Edits to an antibody Fv against a YCII-related protein

The target was a YCII-related domain-containing protein from a Rhodospirillaceae bacterium, and the sequence used may represent a single domain of it.

Target sequence: MRYALVRRDRPGREEQRAKLQPAHVAYQEPFLKLMVYGGGLVKEGIDISSDVDIRDITGNVIVFEADRKTVEDFHRNDPYTLENMFEFAIIEPVWQRVPDPDAD

The binder was an antibody Fv, made of the variable domains of a heavy chain (HC) and a light chain (LC).

Starting design: VH: QVQLVQSGAEVKKPGASVKVSCKASGYTFTRSYINWVRQAPGQGLEWMGLIDFNYGIANYAQKLQGRVTMTTDTSTSTAYMELRSLRSDDTAVYYCARKPIYKKDIYWGQGTLVTVSS VL: DIQMTQSPSSLSASVGDRVTITCKASQNIHLVLGWYQQKPGKAPKRLIYSASSLDSGVPSRFSGSGSGTEFTLTISNLQPEDFATYYCQQLHRSPYTFGQGTKLEIK

A model of the two together, with the target as the first chain:
Amino acid sequence: MRYALVRRDRPGREEQRAKLQPAHVAYQEPFLKLMVYGGGLVKEGIDISSDVDIRDITGNVIVFEADRKTVEDFHRNDPYTLENMFEFAIIEPVWQRVPDPDAD
Amino acid sequence: QVQLVQSGAEVKKPGASVKVSCKASGYTFTRSYINWVRQAPGQGLEWMGLIDFNYGIANYAQKLQGRVTMTTDTSTSTAYMELRSLRSDDTAVYYCARKPIYKKDIYWGQGTLVTVSS
Amino acid sequence: DIQMTQSPSSLSASVGDRVTITCKASQNIHLVLGWYQQKPGKAPKRLIYSASSLDSGVPSRFSGSGSGTEFTLTISNLQPEDFATYYCQQLHRSPYTFGQGTKLEIK
Repeated sequence: MRYALVRRDRPGREEQRAKLQPAHVAYQEPFLKLMVYGGGLVKEGIDISSDVDIRDITGNVIVFEADRKTVEDFHRNDPYTLENMFEFAIIEPVWQRVPDPDAD
Repeated sequence: QVQLVQSGAEVKKPGASVKVSCKASGYTFTRSYINWVRQAPGQGLEWMGLIDFNYGIANYAQKLQGRVTMTTDTSTSTAYMELRSLRSDDTAVYYCARKPIYKKDIYWGQGTLVTVSS
Repeated sequence: DIQMTQSPSSLSASVGDRVTITCKASQNIHLVLGWYQQKPGKAPKRLIYSASSLDSGVPSRFSGSGSGTEFTLTISNLQPEDFATYYCQQLHRSPYTFGQGTKLEIK
């Protein structure tokens, strides 16, 4: 089953996200195999053709191949969440339409 | 192959400063953290701090806050750790460890002995 | 700061034995713990990350377990090359502290 986790930072959390990123990276390591898609949400106008400064990231979107409880536990125990960085989080099942889920 | 080469051993007097370098070769790190860890003679490992190599954002151990500065030079793939107001209990081997952010690998420098004596 | 307490401080064992080393965190660190081996005069080498995941090239006789506040490193079928000092490190919250170490001596 696939679940989307979409999170948006509270305003003014740029430096907090930067300070917490090392802990977050260490935390997410065992979950990477469950992520079908993952990316950072960025401020409007940021050049994304190369690497992005962590302080320009405002949230994330991740699609997991896992059950709801696993995604809920991932979000709950994330160092970002534990430090109250997110304004909101959405966890919902995903019905993929594009790209064609039956393609190679 | 990937190598982290640290600057050579140093002997300092109390009150001086030391700046240890850690240069990477044989690998292009796109994104990485540099950890600095020290070990006093006969003692355990002590985490000193960490810096985002590309953006210069650092976290320091509270006990060293105000005495330590970590910096990077991306053009030479080199990280630096400066410890000021040296005391005799700063005598240690100082290690750098570089971890690519999006990979599990971790690479260690050979260590730099810093001796602080009056 | 999160304190990491290892036990025992030292132990002796024979080749072929099974030994365990415990690491206790002063607060919940979930699974964010690494185990390191250090031999005299050498840089540390990470054995385990995320409490139980083996690093590349680490023999399967090494295993890690635990979550929350209590973690173990187990070495089965102890070999002469396993003579070293072992450290845990939490990566949950800065400062990313190490345990005080456990010296393993082989008879």

The site comprised a helical stretch from A18 to P30, a segment from D51 to R55 that passes from loop into helix, and a helical patch from N77 to E83. Binder residues are prefixed HC or LC, and residues without a prefix belong to the target. Numbering is sequential along each chain and follows no antibody scheme.

All structures and binding outcomes described here were computed, and none was measured. Each mutant was made from the working design, meaning the best design up to that point, and was compared with it.

1. Taken as a pair, LC L91K/R93A appeared to disfavor binding strongly in the prediction. Both positions lie in CDR-L3, where LC L91 had packed against A26 and LC R93 had formed a salt bridge with E83. The mutant could not be placed reliably on the target. A charged lysine is plausibly a poor partner for the methyl group of A26, and alanine cannot make a salt bridge, but the two effects could not be separated. The starting design was kept.

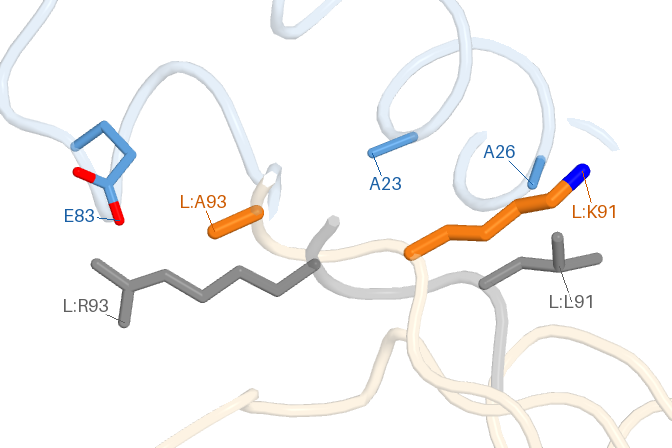
LC L91K/R93A near target A23, A26 and E83, with old side chains in gray, new ones in orange and target residues in blue. Only one of the repeated predictions is pictured each time, with dashes for its possible hydrogen bonds; some don't hold up in repeat predictions, and the text doesn't count them.

2. With HC Y55R/I101T/K104Y, predicted affinity fell far below that of the working design. HC Y55, in CDR-H2, had packed against V52 and D53 while hydrogen-bonding to D51 and the backbone of D53. In CDR-H3, HC I101 had rested on V25, and HC K104 had only grazed E29. No dependable model of the complex emerged. Arginine might seem suited to an acidic loop, but it lacks the aromatic ring of tyrosine, and threonine offers V25 less nonpolar surface than isoleucine does. Either loss could have contributed, and the edits were discarded.

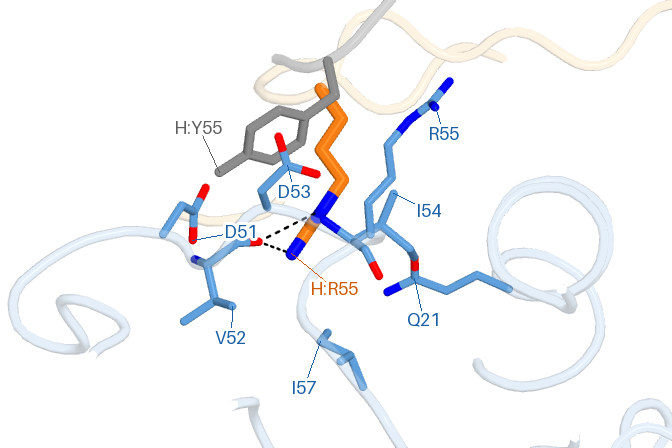
HC Y55R beside target D51, V52, D53, I54 and R55.

3. Judged against the working design, LC V32A was predicted to bind much more weakly. The valine, in CDR-L1, had packed against A26 and Y27, and with alanine there the binding mode became uncertain. Because this edit was made alone, it suggested that the starting interface depended on that small hydrophobic contact. Valine was retained.

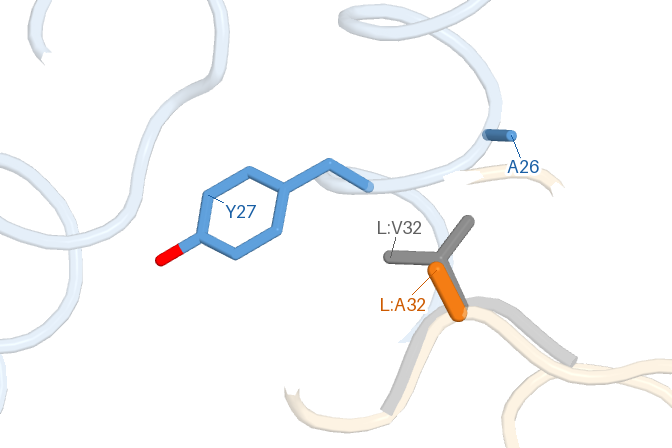
LC V32A, laid onto the earlier design's pose, beside target A26 and Y27.

4. Taken together, HC Y33F/N54K appeared to favor binding in the prediction. HC Y33, in CDR-H1, had hydrogen-bonded to Q21 and packed against Q21 and P22. Phenylalanine gave up the hydrogen bond, kept the packing and also reached V25. In CDR-H2, HC N54 had made no lasting contact, whereas the lysine formed a salt bridge with D51, already the partner of HC R31. Added nonpolar contact and a second positive charge at the acidic loop could each explain the gain. This mutant became the working design.

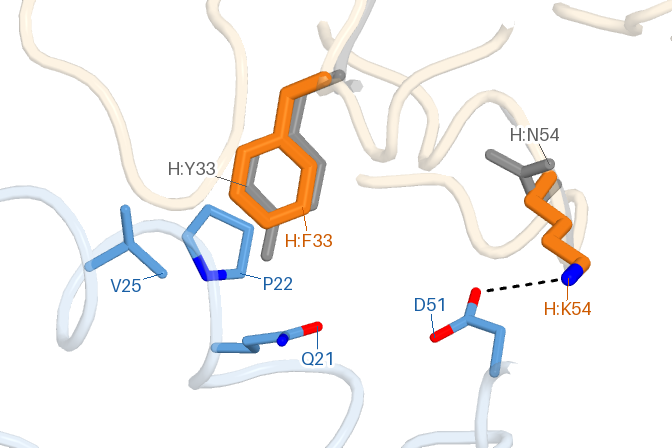
HC Y33F/N54K with target Q21, P22, V25 and D51.

5. HC N59Y with LC H30W lowered predicted affinity relative to the working design. In CDR-H2, the tyrosine preserved the asparagine's hydrogen bond to the K19 backbone and added packing against A18 and K19. In CDR-L1, the tryptophan kept the histidine's packing on N77, hydrogen-bonded to it and reached L82. Elsewhere, however, HC Y55 lost its hydrogen bond to D51. The larger rings may have shifted the binder at the expense of an existing interaction. Neither edit was kept.

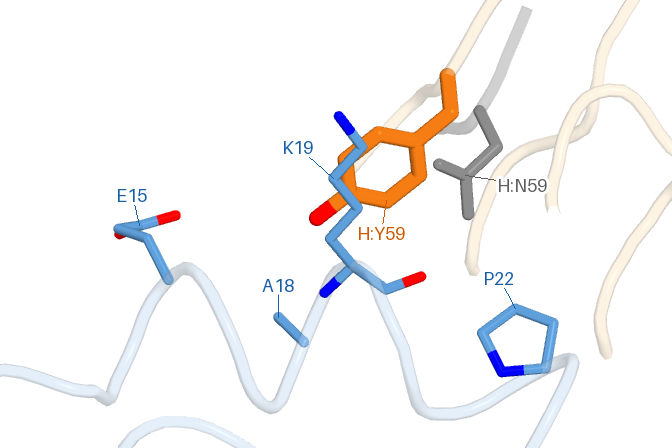
HC N59Y beside target E15, A18, K19 and P22.

6. Compared with the working design, HC R31N/L50Y with LC R93N conferred greatly diminished predicted binding. The two arginines had formed salt bridges, HC R31 (CDR-H1) with D51 and LC R93 with E83, while HC L50 (CDR-H2) had packed against P22. The mutant had no well-defined position on the target. Neutral asparagines cannot replace the charge pairs, and tyrosine may have been too bulky beside P22, although no single cause could be assigned. The working design was unchanged.

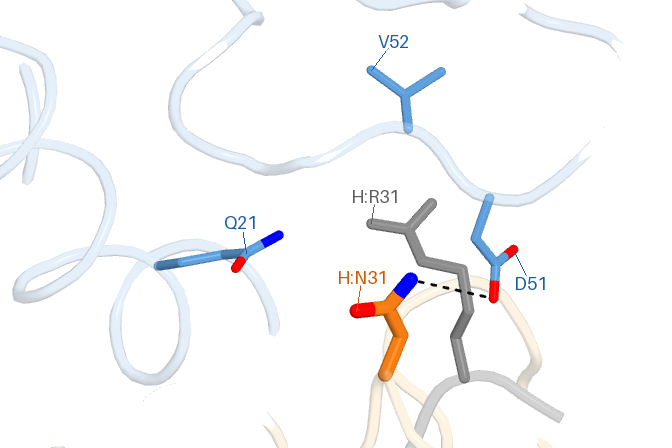
HC R31N near target Q21, D51 and V52.

7. As a set, HC F33L/L50F/Y102R appeared strongly unfavorable to predicted binding. HC F33 had covered Q21, P22 and V25, HC L50 had also touched P22, and HC Y102, in CDR-H3, had had no persistent partner. Again, no trustworthy complex was obtained. The first two edits exchanged a ring and a branched side chain around the same proline, which suggested that shape mattered there as well as hydrophobicity, though the new arginine might also have been responsible. The set was rejected.

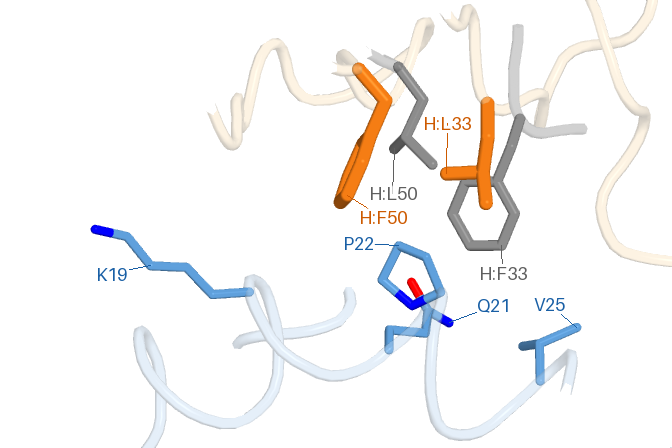
HC F33L/L50F around target K19, Q21, P22 and V25.

8. For HC Y55V/N59Y/Y102M, predicted affinity decreased relative to the working design. HC V55 packed only against D53, without the tyrosine's hydrogen bonds or its contact with V52. HC Y59 packed against K19 but lost the backbone hydrogen bond, and HC M102 merely brushed Q28 and L32. The salt bridge from HC K54 to D51 also disappeared, as did the contact of HC I57 with A18. LC H30 moved from N77 to L82, and LC R46 paired with E29. These new contacts apparently did not make up for the weaker hold of CDR-H2, and the edits were dropped.

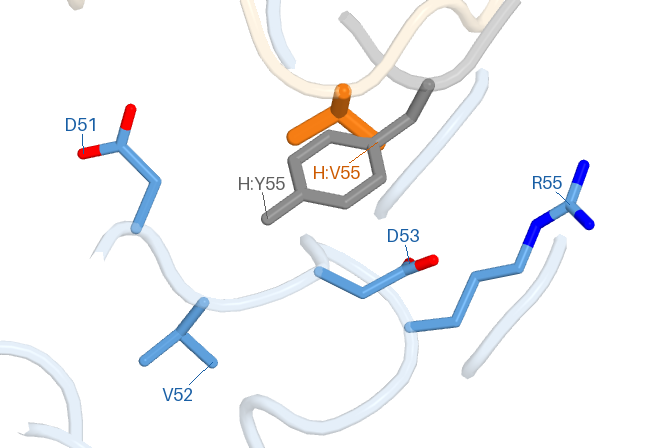
HC Y55V beside target D51, V52, D53 and R55.

9. Taken on its own, HC Y55P appeared to disfavor binding in the prediction. Like valine, proline retained only the packing against D53, and HC K54 again lost its salt bridge with D51. This single edit implied that the tyrosine both bound the target loop and helped hold the neighboring lysine in place, although proline may also have altered the CDR-H2 backbone. Tyrosine stayed.

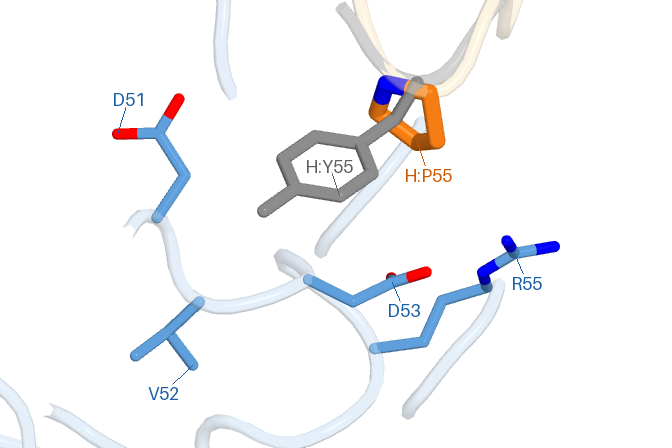
HC Y55P beside target D51, V52, D53 and R55.

10. HC F33S/I101Y/Y102W left predicted affinity below that of the working design. HC S33 touched only P22, and the new CDR-H3 rings took over the rest of the phenylalanine's surface. HC Y101 packed against Q21 and P22, where isoleucine had just skimmed Q21 and V25, and HC W102 reached V25. HC Y55 gained contacts with I54 but lost its hydrogen bond to D51, while HC I57 reached E15. The hydrogen bond from HC N59 to the K19 backbone and the packing of LC S50 on P30 were also lost. Covering the same helix from a different loop seemed to displace the binder, and the mutant was set aside.

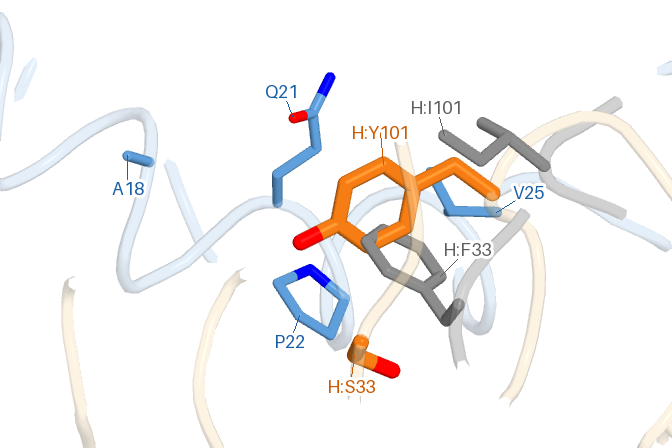
HC F33S/I101Y with target A18, Q21, P22 and V25.

11. Judged against the working design, LC H92F conferred greatly improved predicted binding. The histidine, in CDR-L3, had lain at the edge of contact with A23, P79 and L82. Phenylalanine packed against Y27, P79 and L82, whose aromatic and aliphatic side chains probably suited a nonpolar ring better than a polar imidazole. LC L31 also gained contact with P30, while HC F33 lost contact with V25. Since the edit was made alone, the gain could be credited to it, and it entered the working design.

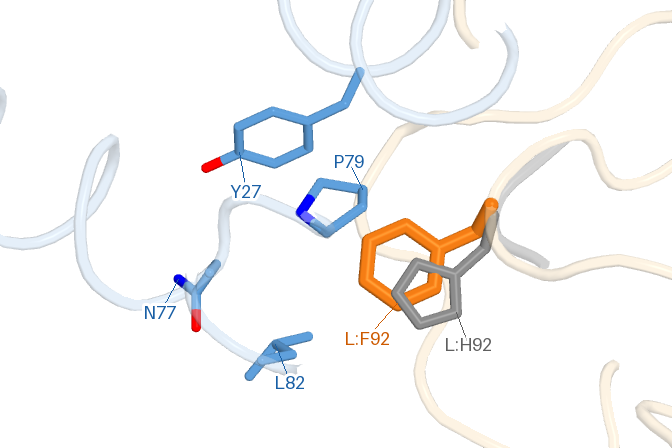
LC H92F among target Y27, N77, P79 and L82.

12. As a group, HC L50N with LC H30Y/F92W appeared to disfavor predicted binding severely. The smaller, polar HC N50 scarcely reached P22, against which leucine had packed. LC Y30 still rested on N77, and LC W92 touched Y27, P79 and L82, as phenylalanine had. The contacts thus changed too little to account clearly for so large a decline. None of the edits was carried forward.

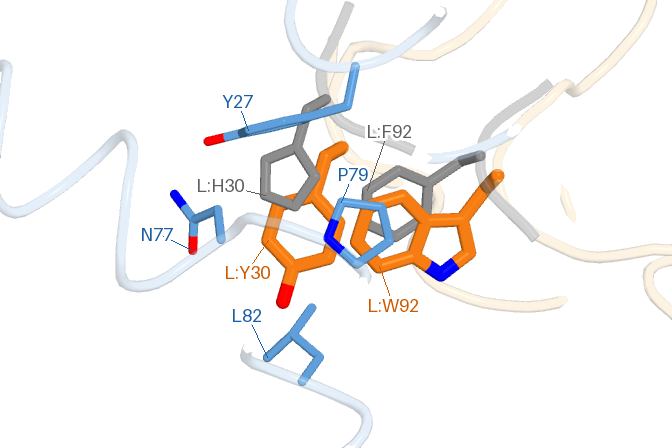
LC H30Y/F92W with target Y27, N77, P79 and L82.

13. With HC A58T and LC V32S/Y96F, predicted affinity rose above that of the working design. In CDR-H2, HC A58 had by now only marginal contact with K19, and the threonine restored a hydrogen bond to it through its own backbone. In CDR-L3, LC F96 kept the tyrosine's packing on P22 and A23 but lost the hydrogen bond to the A23 backbone. LC S32 largely withdrew from A26 and Y27, while LC H30 gained contact with Y27. The tolerance of serine contrasted with the alanine result in mutant 3. LC F92, now packed against Y27, may have made the valine dispensable, or the accompanying edits may have offset its loss. All three edits joined the working design.

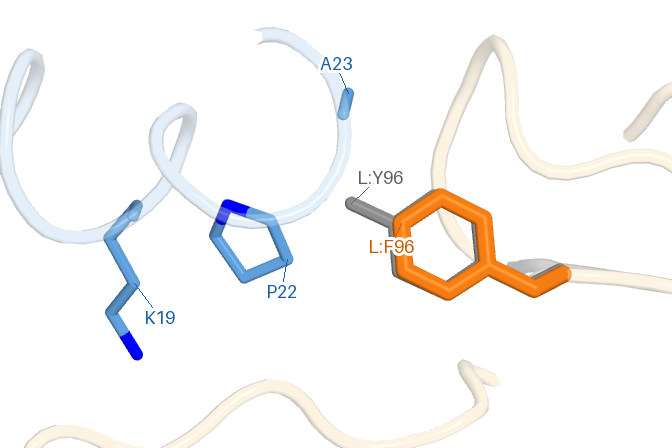
LC Y96F beside target K19, P22 and A23.

14. Relative to the working design, LC F92W conferred sharply diminished predicted binding. Tryptophan kept the contacts with P79 and L82 but lost Y27. LC H30 also lost Y27, and HC N59 no longer packed against K19. New packing of HC K54 on D51, and salt bridges from HC K99 to E29 and from LC R93 to E83, did not compensate. The larger indole probably fitted this patch less well than a phenyl ring, which might also have contributed to the decline in mutant 12. Phenylalanine was retained.

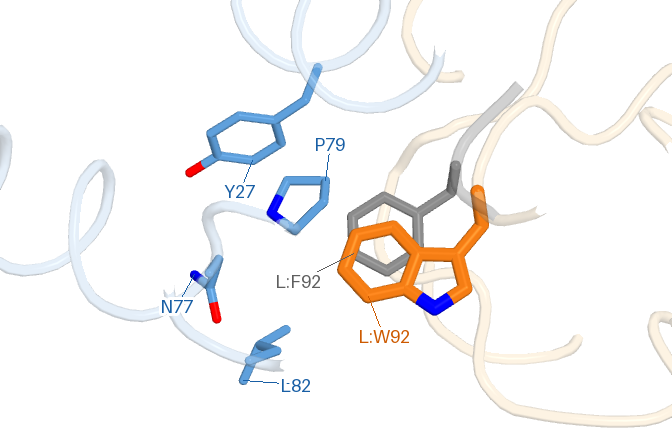
LC F92W among target Y27, N77, P79 and L82.

15. Taken together, HC R31P/F33L/Y55L appeared to disfavor binding heavily in the prediction. HC P31 lost the arginine's packing and salt bridge with D51. HC L33 packed against P22 and V25 instead of Q21 and P22. HC L55 only grazed V52 and I54, with none of the tyrosine's hydrogen bonds. HC T58 and HC N59 also let go of K19. Although HC K54 gained packing on D51, and HC K99 and LC R46 formed salt bridges with E29, the heavy chain had lost much of its hold on the acidic loop, a likely reason for the result. The edits were not adopted.

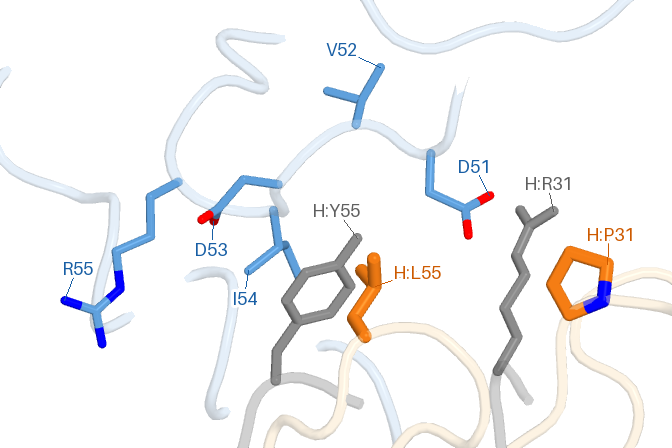
HC R31P/Y55L beside target D51, V52, D53, I54 and R55.

The best design overall was mutant 13, which carried HC Y33F/N54K/A58T and LC V32S/H92F/Y96F. It was predicted to bind far better than the starting design, and its interface was modelled with confidence.

Final design: VH: QVQLVQSGAEVKKPGASVKVSCKASGYTFTRSFINWVRQAPGQGLEWMGLIDFKYGITNYAQKLQGRVTMTTDTSTSTAYMELRSLRSDDTAVYYCARKPIYKKDIYWGQGTLVTVSS VL: DIQMTQSPSSLSASVGDRVTITCKASQNIHLSLGWYQQKPGKAPKRLIYSASSLDSGVPSRFSGSGSGTEFTLTISNLQPEDFATYYCQQLFRSPFTFGQGTKLEIK

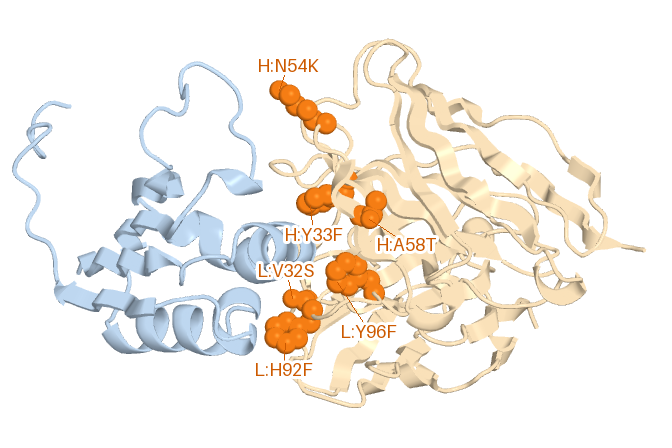
The final complex, with the target in pale blue, the binder in pale orange and the side chains that differ from the start as orange spheres.

The predictions favored a binder that held all three parts of the site. The clearest preference was for phenylalanine at LC 92, against Y27, P79 and L82, where both histidine and tryptophan did much worse. At the acidic loop, they favored tyrosine at HC 55, which combined packing with hydrogen bonds to D51 and the D53 backbone, together with positive side chains at HC 31 and HC 54 facing D51. Along the helix from A18 to P30, the best design placed nonpolar HC F33, HC L50 and LC F96 around P22 and LC L91 on A26, with hydrogen bonds from HC T58 and HC N59 to K19. Apart from LC 92 and HC 55, these preferences rested on combined edits and were less certain.

The predictions argued against replacing HC Y55, and against trimming LC V32 while Y27 had little other support. Every mutant that changed HC L50, removed the ring at HC 33 or put tyrosine at HC 59 also fared worse, though always alongside other edits. Extra bulk and new salt bridges to E29 brought no predicted benefit when the existing contacts with K19, Y27 or D51 were lost.